# Supplementary Note: Sequence Changes in a Minibinder Modelled Against RraB

The target was the Ribonuclease E inhibitor RraB from Alphaproteobacteria, shown here as a sequence that may be one domain of the protein.

Target sequence: MSLYDENEEVLRRMAAAGDDLGRPRPMDFSHLFPTREGAIAFARRVDAEGFTPVVRPYDKPGLPFDVTVTTAPMLPTCANVTATEQRLATLAAEQGGRPDGWGCFEA

Starting binder sequence: MSKELAKKLRKALKSVVEELDENEGELEKKKEILTRAFEFAVRHNPELKKKLEEYFEKGDDEGAEKFIRENAEEILKKWHHRLQ

The two are predicted to dock like this:
Amino acid sequence: MSLYDENEEVLRRMAAAGDDLGRPRPMDFSHLFPTREGAIAFARRVDAEGFTPVVRPYDKPGLPFDVTVTTAPMLPTCANVTATEQRLATLAAEQGGRPDGWGCFEA
Amino acid sequence: MSKELAKKLRKALKSVVEELDENEGELEKKKEILTRAFEFAVRHNPELKKKLEEYFEKGDDEGAEKFIRENAEEILKKWHHRLQ
């Protein structure tokens, strides 16, 4: 199942639960890093692109740093969510990081 | 959210999720889901943030933990996510 298909399923469940997907909302995308330096470099990069990063410790051997990236309110279409997740994953990979999913509140 | 609030919230959440006993892989995912959902809620809900700040400013860690427990179900109900 592609990333697009996985995201589409989540968004379908949100709509079925009563979420109005026509309403923009902030979204959090999470990433795990093996080093603090890589997490900080990624955070600086995404901050420069208009995202709001938060670097925090993460209790996972081998990947002890989390950078959770909050977007400006965005329309949660499958295309938008998938493109944002992929863009951030590419930037994270440049610093040894990997994506760890995303979340939002219903709007 | 300030760095200090984030640190205090993380510590309180860790204490709350450690009360979730049971086992292994499913439990670890449930702990992480609750943690991420509540941290998100605090970042995006000024009233929730203010209430937690009041507990932490008074040094009332037990009050903050109780507040988290009392609100966890509602927060999780509204939280949508895709985890790896």
């Amino acid at each position: 199942m592609s990333l697009y298909d996985e995201n589409e399923e989540v968004l379908r469940r949100m709509a079925a639960a009563g979420d109005d997907l026509g309403r923009p909302r902030p979204m959090d995308f999470s990433h795990l890093f093996p080093t603090r330096e890589g997490a900080i470099a990624f955070a600086r990069r995404v901050d420069a692109e208009g995202f709001t990063p938060v670097v925090r410790p993460y209790d996972k051997p081998g990947l002890p740093f989390d950078v959770t990236v909050t977007t400006a309110p965005m329309l949660p279409t499958c295309a938008n969510v998938t493109a944002t997740e992929q863009r951030l994953a590419t930037l994270a990979a440049e610093q040894g990081g990997r994506p760890d999913g995303w979340g939002c509140f219903e709007a | 959210m300030s760095k200090e609030l984030a640190k205090k919230l993380r510590k309180a959440l860790k204490s709350v999720v450690e009360e979730l006993d049971e086992n292994e892989g499913e439990l670890e995912k449930k702990k992480e889901i609750l943690t991420r959902a509540f941290e998100f809620a605090v970042r995006h809900n000024p009233e929730l943030k203010k209430k937690l700040e009041e507990y932490f400013e008074k040094g009332d860690d037990e009050g903050a933990e109780k507040f988290i427990r009392e609100n966890a179900e509602e927060i999780l109900k509204k939280w949508h996510h895709r985890l790896q």

Every structure and every effect on binding described here was computed, by scoring interfaces in predicted structures, and none was measured.

## The binder's final strand at Arg82

**Step 1.** Arg82Ala was made in the binder's C-terminal strand. Arg82 packed on the target's Glu6, Asn7, Val10 and Trp102, formed salt bridges with Glu6 and Glu85, and hydrogen-bonded to Asn7. Its backbone also paired with that of Trp102. Predicted binding was essentially unchanged, so the starting sequence remained the parent sequence. Ala82 kept the backbone pairing and the packing on Val10 and Trp102, while the binder's Gln84 gained a hydrogen bond to Glu85. The retained contacts may have made up for the missing charge.

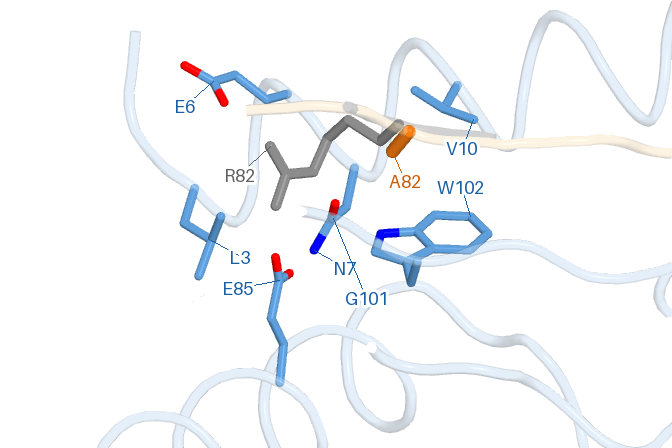
Close-up of Arg82Ala, with the old side chain gray, the new one orange, and target residues Leu3, Glu6, Asn7, Val10, Glu85, Gly101 and Trp102 blue. Each close-up shows one of several predicted models, with close polar atoms joined by dashes; some don't hold up in repeat predictions, and the text doesn't count them.

## Helix 2 at position 40, and Trp79 on the strand

**Step 2.** Phe40Met was made in helix 2 of the binder. Phe40 packed on the target's Pro26, Met27, Asp28, Cys104 and Phe105. Predicted binding was improved, and the Met40 sequence became the parent sequence. Met40 packed on Asp28, Thr68 and Phe105. Nearby, Arg43 gained packing on Val54 and a hydrogen bond to Thr70, and His44 gained one to Asp28. Against that, Arg36 lost its hydrogen bond to Ser30 and its salt bridge with Asp100, and Glu32 no longer packed on Tyr58. With contacts both gained and lost, the cause stayed unclear.

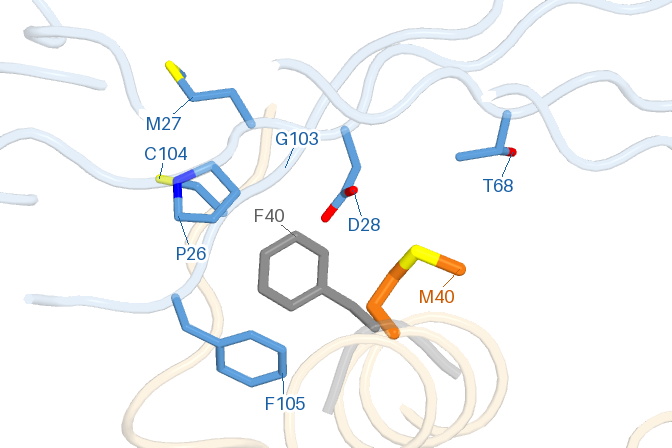
Close-up of Phe40Met with target residues Pro26, Met27, Asp28, Thr68, Gly103, Cys104 and Phe105.

**Step 3.** Two changes were made together: Met40Trp, and Gln84Lys in the binder's C-terminal loop. Met40 packed on the target's Asp28, Thr68 and Phe105, and Gln84 packed on Asp100. Predicted binding was reduced, and the parent sequence was kept. The model did not settle on a reliable placement, so no new contacts could be read. The bulk of tryptophan may have been hard to fit, but the pair did not show which change was responsible.

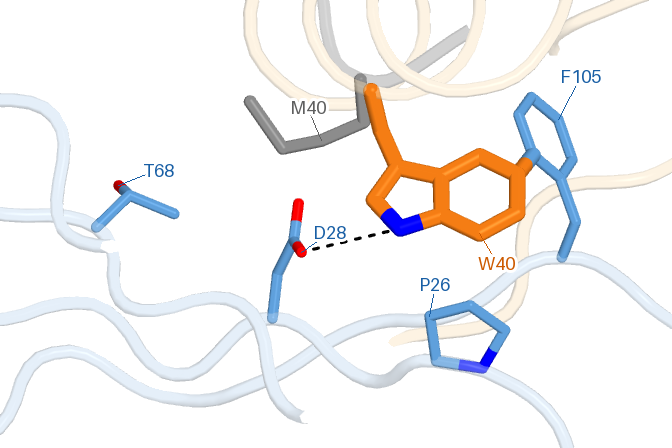
Close-up of Met40Trp with target residues Pro26, Asp28, Thr68 and Phe105.

**Step 4.** Trp79Glu was made at the start of the binder's strand. Trp79 packed on the target's Gly103, Cys104 and Phe105. Predicted binding was strongly reduced, and the parent sequence stood. Again the complex could not be placed with confidence. A likely reason is that a charged glutamate cannot replace the broad aromatic surface that lay against Phe105.

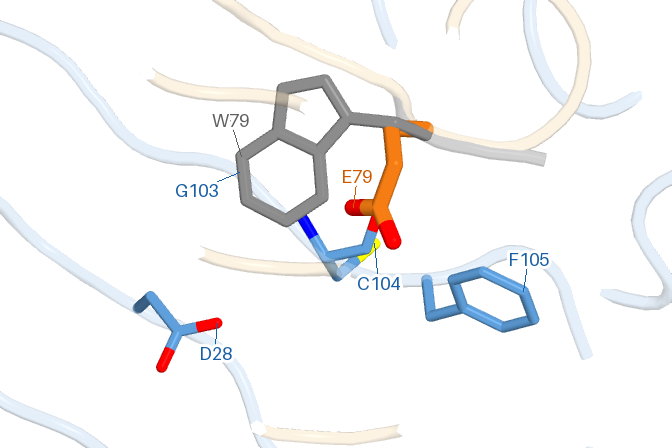
Close-up of Trp79Glu with target residues Asp28, Gly103, Cys104 and Phe105.

## Helix 2 at position 32, facing Tyr58

**Step 5.** Glu32Met was made in helix 2. Glu32 hydrogen-bonded to the target's Tyr58 but also sat near Asp100, which carries the same negative charge. Predicted binding was unchanged, and Glu32 stayed in the parent sequence. Met32 packed on Tyr58. Arg36 gained a salt bridge with Asp100 and a hydrogen bond to its backbone, but lost its hydrogen bond to Thr68, and Met40 no longer packed on Phe105. These gains and losses may have offset one another.

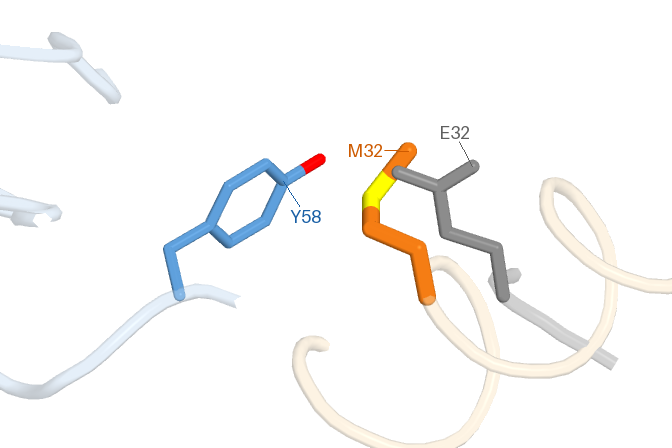
Close-up of Glu32Met with target residue Tyr58.

**Step 6.** Glu32Ile was made at the same position, replacing the same contacts with the target's Tyr58 and Asp100. This time predicted binding was improved, and Ile32 entered the parent sequence. Ile32 packed on Tyr58. Arg36 gained a hydrogen bond to Ser30, along with the salt bridge and backbone hydrogen bond at Asp100, and lost its hydrogen bond to Thr68. Met40 lost packing on Thr68, and Arg43 lost packing on Val54. Both isoleucine and methionine removed the negative charge near Asp100, so that alone cannot explain why only isoleucine helped in the model. Its branched shape may have suited Tyr58 better.

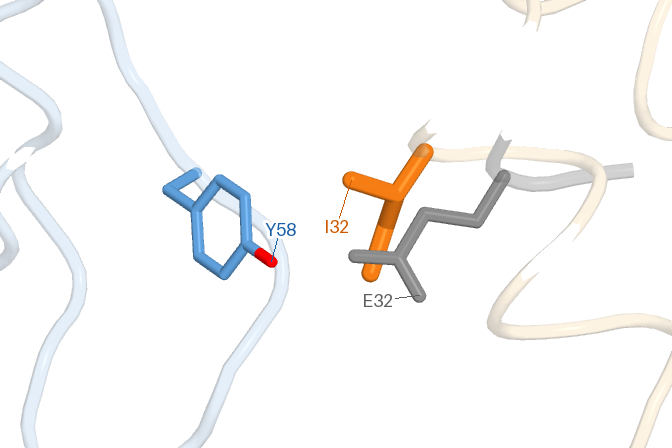
Close-up of Glu32Ile with target residue Tyr58.

## Position 40 with the strand and the first loop

**Step 7.** Met40Tyr was combined with His81Asn, in the strand. Met40 by now packed on the target's Pro26, Met27, Asp28, Thr70 and Phe105, while His81 made only marginal contact with Val10, Trp102 and Gly103. Predicted binding was improved, and both changes were carried forward. Tyr40 packed on Pro26, Asp28, Cys104 and Phe105 and hydrogen-bonded to the backbone of Pro26. Asn81 touched the target as lightly as His81 had, and Lys78 exchanged packing on Glu106 for packing on Phe105. The aromatic ring at position 40 may have helped, though the two changes were not separated.

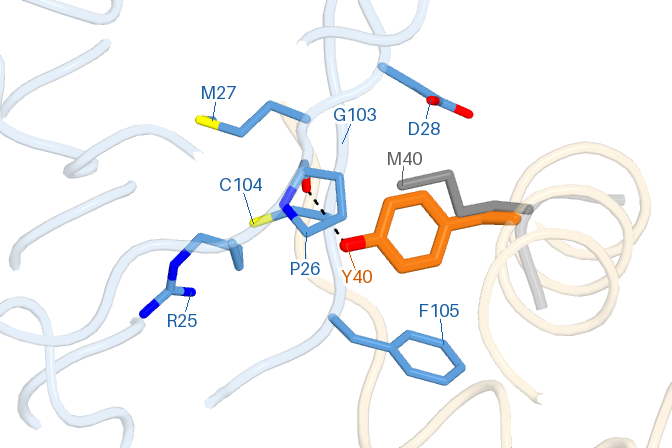
Close-up of Met40Tyr with target residues Arg25, Pro26, Met27, Asp28, Gly103, Cys104 and Phe105.

**Step 8.** Tyr40Phe was combined with Gly25Pro, in the loop between helices 1 and 2. Tyr40 had the contacts just described, and Gly25 had no lasting contact with the target. Predicted binding was improved again, and both changes joined the parent sequence. Phe40 packed on Pro26, Asp28 and Phe105, without the hydrogen bond to Pro26 or the packing on Cys104. Lys78 regained packing on Glu106, Arg43 lost its hydrogen bond to Thr70, and Pro25 still did not contact the target. Proline may have stiffened the loop, but the contacts did not explain the gain or show which change produced it.

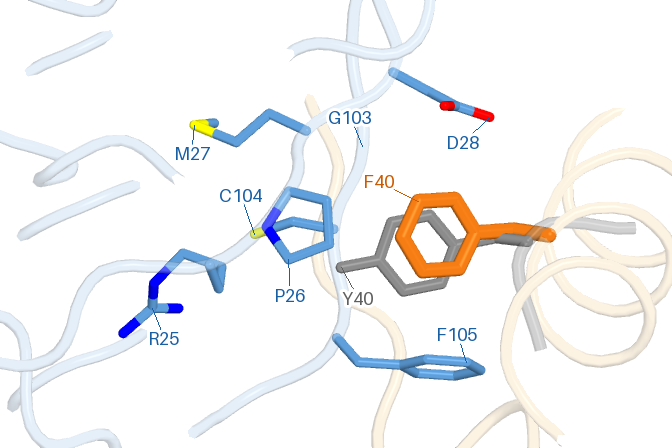
Close-up of Tyr40Phe with target residues Arg25, Pro26, Met27, Asp28, Gly103, Cys104 and Phe105.

## Helix 4, and the polar contacts of helices 1 and 2

**Step 9.** Ile75Gln, in helix 4, was combined with Arg82Ser. Ile75 packed on the target's Phe105. Arg82 again packed on Glu6, Asn7, Val10 and Trp102, with salt bridges to Glu6 and Glu85, a hydrogen bond to Asn7 and backbone pairing with Trp102. Predicted binding was strongly reduced, the parent sequence was retained, and no trustworthy placement emerged. Because Arg82Ala had made no difference in the starting sequence, suspicion falls on the polar glutamine facing Phe105, although serine at position 82 was never tried alone.

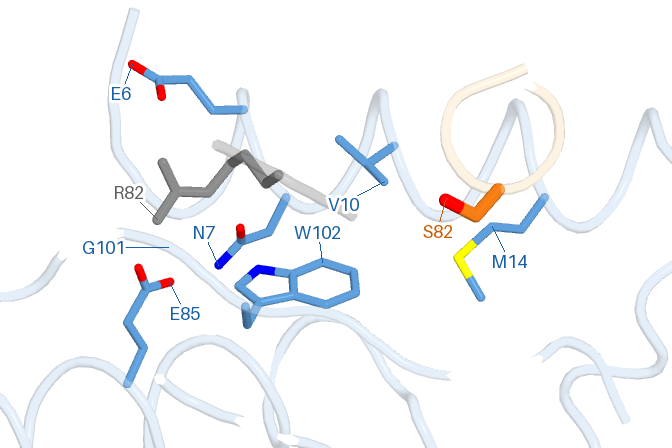
Close-up of Arg82Ser, the variant laid onto the earlier design's pose, with target residues Glu6, Asn7, Val10, Met14, Glu85, Gly101 and Trp102.

**Step 10.** Arg43Ala was made in helix 2, where Arg43 formed a salt bridge with the target's Asp28. Predicted binding was reduced, and Arg43 was kept. Ala43 had no lasting contact with the target. The likely reason is simple: alanine has no charge with which to pair Asp28.

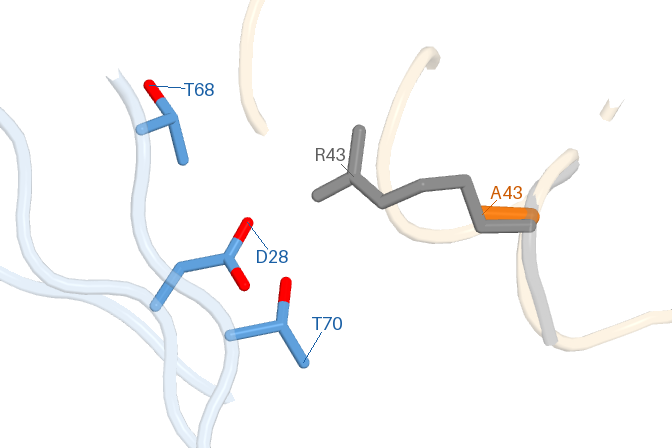
Close-up of Arg43Ala with target residues Asp28, Thr68 and Thr70.

**Step 11.** Arg10Lys was made in helix 1. Arg10 packed on the target's Arg56 and Pro57, despite sharing a positive charge with Arg56. Predicted binding was reduced, leaving the parent sequence as it was. Lys10 only grazed Pro57. Since lysine is also positively charged, the difference probably lay in the packing surface that arginine's larger end group had supplied.

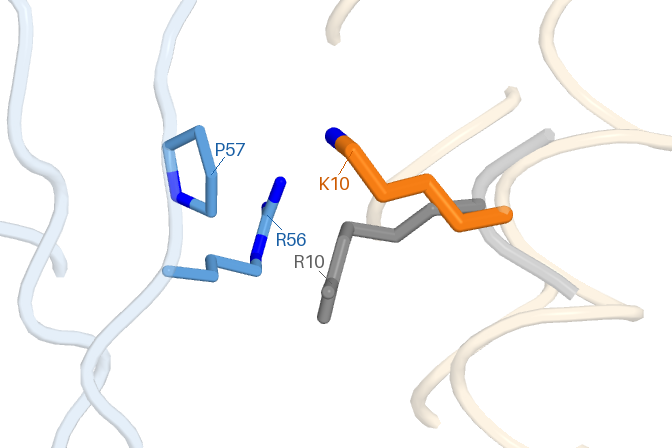
Close-up of Arg10Lys with target residues Arg56 and Pro57.

**Step 12.** Asn81Glu was made in the strand, where Asn81 lay at the margin of the target's Val10, Trp102 and Gly103. Predicted binding was reduced, and Asn81 was kept. Glu81 made the same marginal contacts. Elsewhere, Arg36 came close to the like-charged Arg56, and Gln84 packed on Asp100. These contacts did not clearly account for the result.

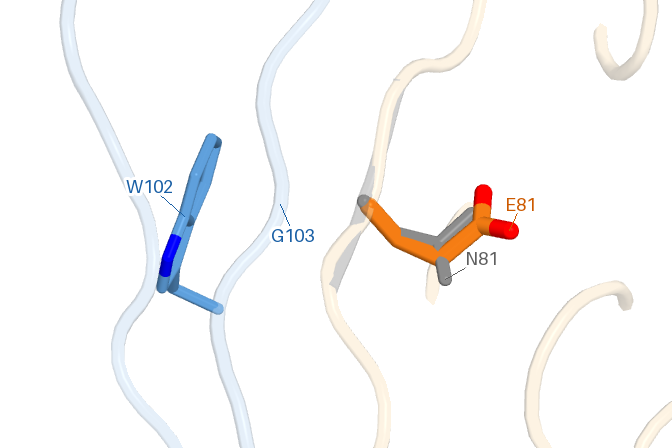
Close-up of Asn81Glu with target residues Trp102 and Gly103.

**Step 13.** Arg10Phe was combined with Ile75Lys. Arg10 packed on the target's Arg56 and Pro57, and Ile75 packed on Phe105. Predicted binding was strongly reduced, and neither change was carried forward. Phe10 and Lys75 still packed on the same target residues, and Gln84 gained packing on Asp100, so the contacts did not explain the loss. A charged lysine in place of a hydrophobic residue at Phe105 is one plausible cost, but the pair left this unresolved.

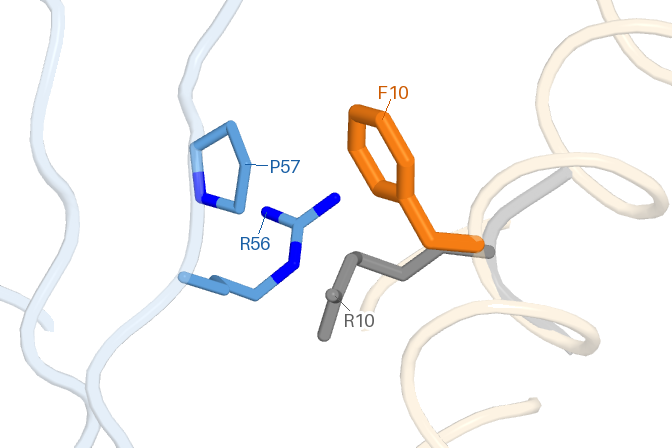
Close-up of Arg10Phe with target residues Arg56 and Pro57.

## Helix 2 and the strand around Asp100 and Phe105

**Step 14.** Arg36His was made in helix 2. Arg36 formed salt bridges with the target's Asp66 and Asp100 and hydrogen bonds to Ser30 and the backbone of Asp100. Predicted binding was strongly reduced, and Arg36 was retained. His36 made only faint contact with Ser30, Arg56, Asp66 and Thr68. Gln84 gained packing on Asp100, while Arg10 lost packing on Pro57. Histidine is shorter and often uncharged, which probably left it unable to replace the two salt bridges.

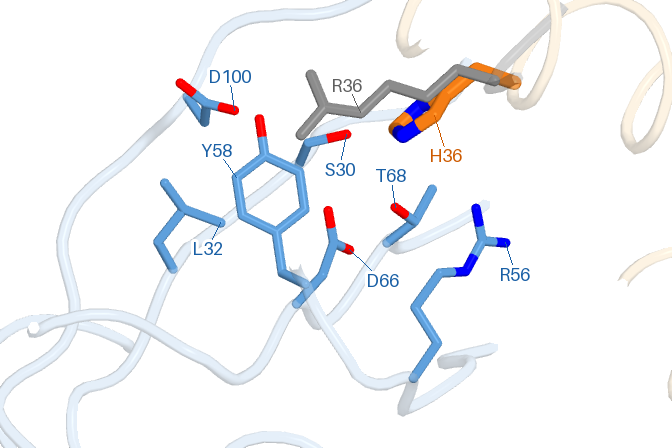
Close-up of Arg36His with target residues Ser30, Leu32, Arg56, Tyr58, Asp66, Thr68 and Asp100.

**Step 15.** Phe40Trp was made alone, where Phe40 packed on the target's Pro26, Asp28 and Phe105. Predicted binding was strongly reduced, and the parent sequence kept Phe40. The model gave no dependable placement. Tryptophan is aromatic too, so its larger size is the likelier problem, in keeping with the earlier paired test.

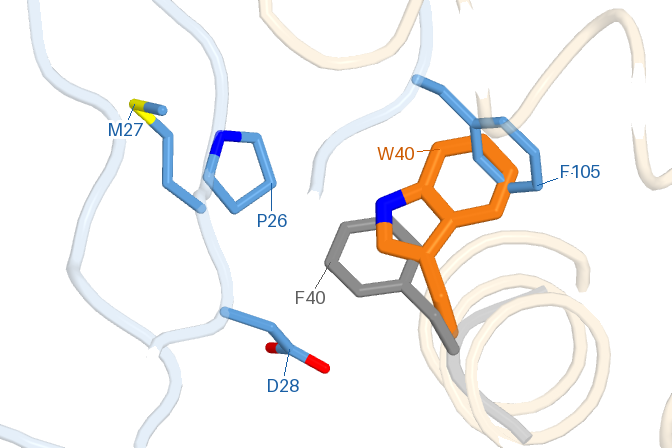
Close-up of Phe40Trp, the variant laid onto the earlier design's pose, with target residues Pro26, Met27, Asp28 and Phe105.

**Step 16.** Lys78His, at the end of helix 4, was combined with His80Ile, in the strand. Lys78 packed on the target's Phe105 and Glu106 and paired with Glu106 through its backbone. His80 packed on Met14 and Glu106, hydrogen-bonded to Glu106, and paired with Cys104 through its backbone. Predicted binding was strongly reduced, and both original residues stayed. No placement was reliable enough to show new contacts. Isoleucine cannot make the side-chain hydrogen bond to Glu106, which may have contributed, but the two effects were not separated.

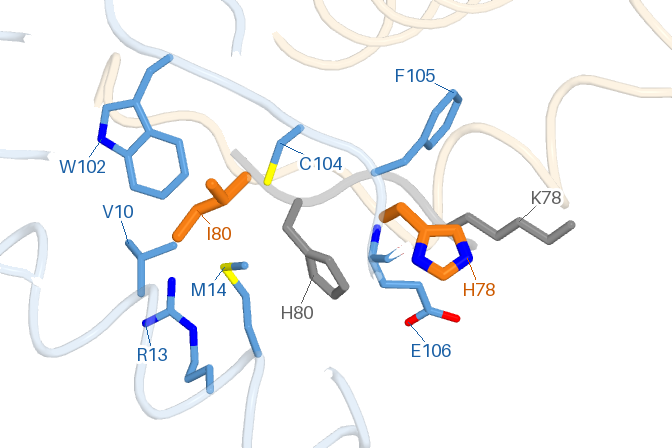
Close-up of His80Ile and Lys78His, the variant laid onto the earlier design's pose, with target residues Val10, Arg13, Met14, Trp102, Cys104, Phe105 and Glu106.

**Step 17.** Trp79Gln was combined with His80Leu. Trp79 packed on the target's Gly103, Cys104 and Phe105, and His80 had the contacts given in the previous step. Predicted binding was strongly reduced, so the parent sequence did not change. The binder was placed differently: Gln79 packed on Val54 and hydrogen-bonded to the backbone of Val55, while Leu80 had no lasting contact. Losing the aromatic surface of Trp79 probably contributed, though His80 changed as well.

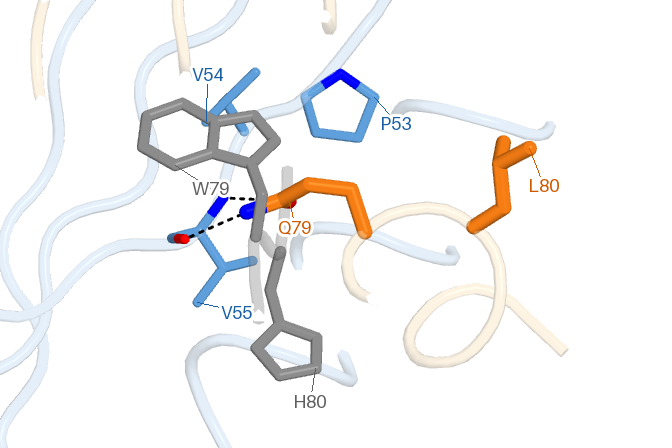
Close-up of His80Leu and Trp79Gln, the old binder laid onto the new pose, with target residues Pro53, Val54 and Val55.

**Step 18.** Ala41Arg was made in helix 2, where Ala41 packed on the target's Phe105. Predicted binding was strongly reduced, and Ala41 was kept. The binder again took up a different pose, in which Arg41 formed a salt bridge with Asp100. Arginine was probably too large for the space alanine had filled beside Phe105.

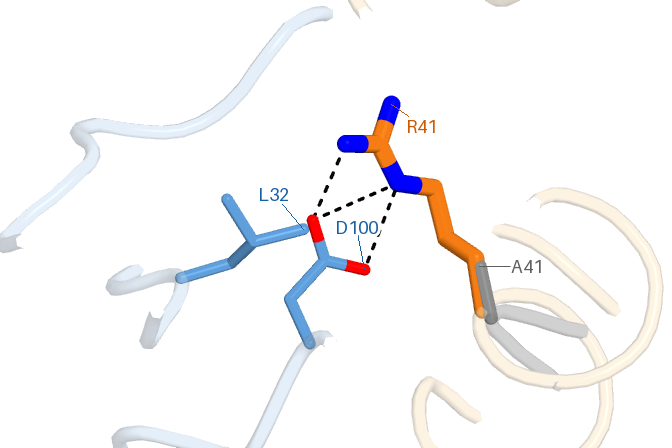
Close-up of Ala41Arg, the old binder laid onto the new pose, with target residues Leu32 and Asp100.

**Step 19.** Ile32Gln was made in helix 2, where Ile32 packed on the target's Tyr58. Predicted binding was reduced, and Ile32 was kept. Gln32 hydrogen-bonded to both Tyr58 and Asp100. These new bonds apparently did not repay the loss of hydrophobic packing on Tyr58.

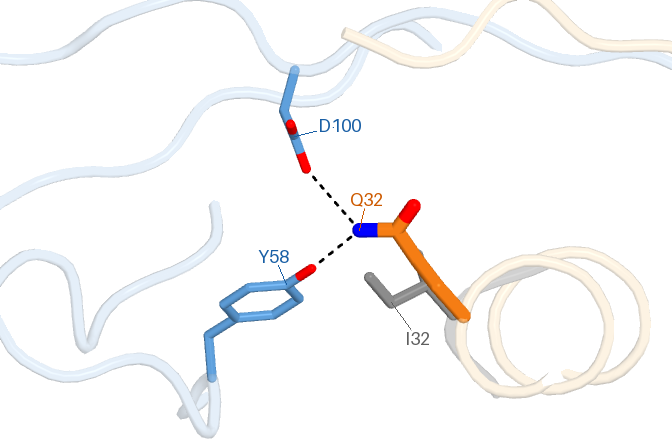
Close-up of Ile32Gln with target residues Tyr58 and Asp100.

## The final sequence

The best design was the parent sequence left by Step 8. It differed from the start by Gly25Pro, Glu32Ile and His81Asn, position 40 having returned to phenylalanine. Its predicted binding was greatly improved over that of the starting sequence.

Final binder sequence: MSKELAKKLRKALKSVVEELDENEPELEKKKIILTRAFEFAVRHNPELKKKLEEYFEKGDDEGAEKFIRENAEEILKKWHNRLQ

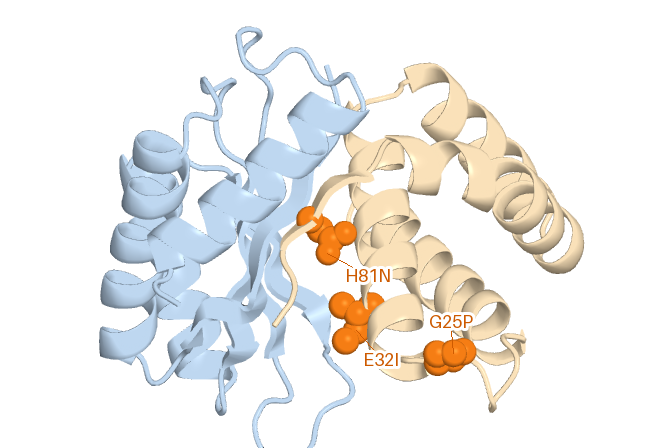
The whole final complex, with the target pale blue, the binder pale orange, and the side chains that differ from the start shown as orange spheres.

## What this target wants from a binder

The predictions favor a hydrophobic cluster around the target's Phe105. Trp79 is best kept aromatic, since glutamate alone was very costly. Position 41 favors a small residue such as alanine. Position 40 accepted phenylalanine, methionine and, alongside another change, tyrosine, but not tryptophan. Position 75 probably needs a hydrophobic residue, although its polar and charged replacements were tested only in pairs.

Around this cluster, the predictions favor arginine at position 36 for Asp66 and Asp100, and at position 43 for Asp28. Arginine also outperformed lysine at position 10, beside Arg56 and Pro57. At position 32, facing Tyr58, isoleucine was preferred to glutamate, methionine and glutamine.

On the strand, Arg82 tolerated alanine in the starting sequence, so its many contacts overstated its importance there. Asn81 is better not replaced by glutamate. Lys78 and His80 are best left alone, though neither was tested singly. The main things to avoid are polar or charged replacements for Trp79, oversized side chains at positions 40 and 41, and the loss of the arginines that pair with the target's acidic residues.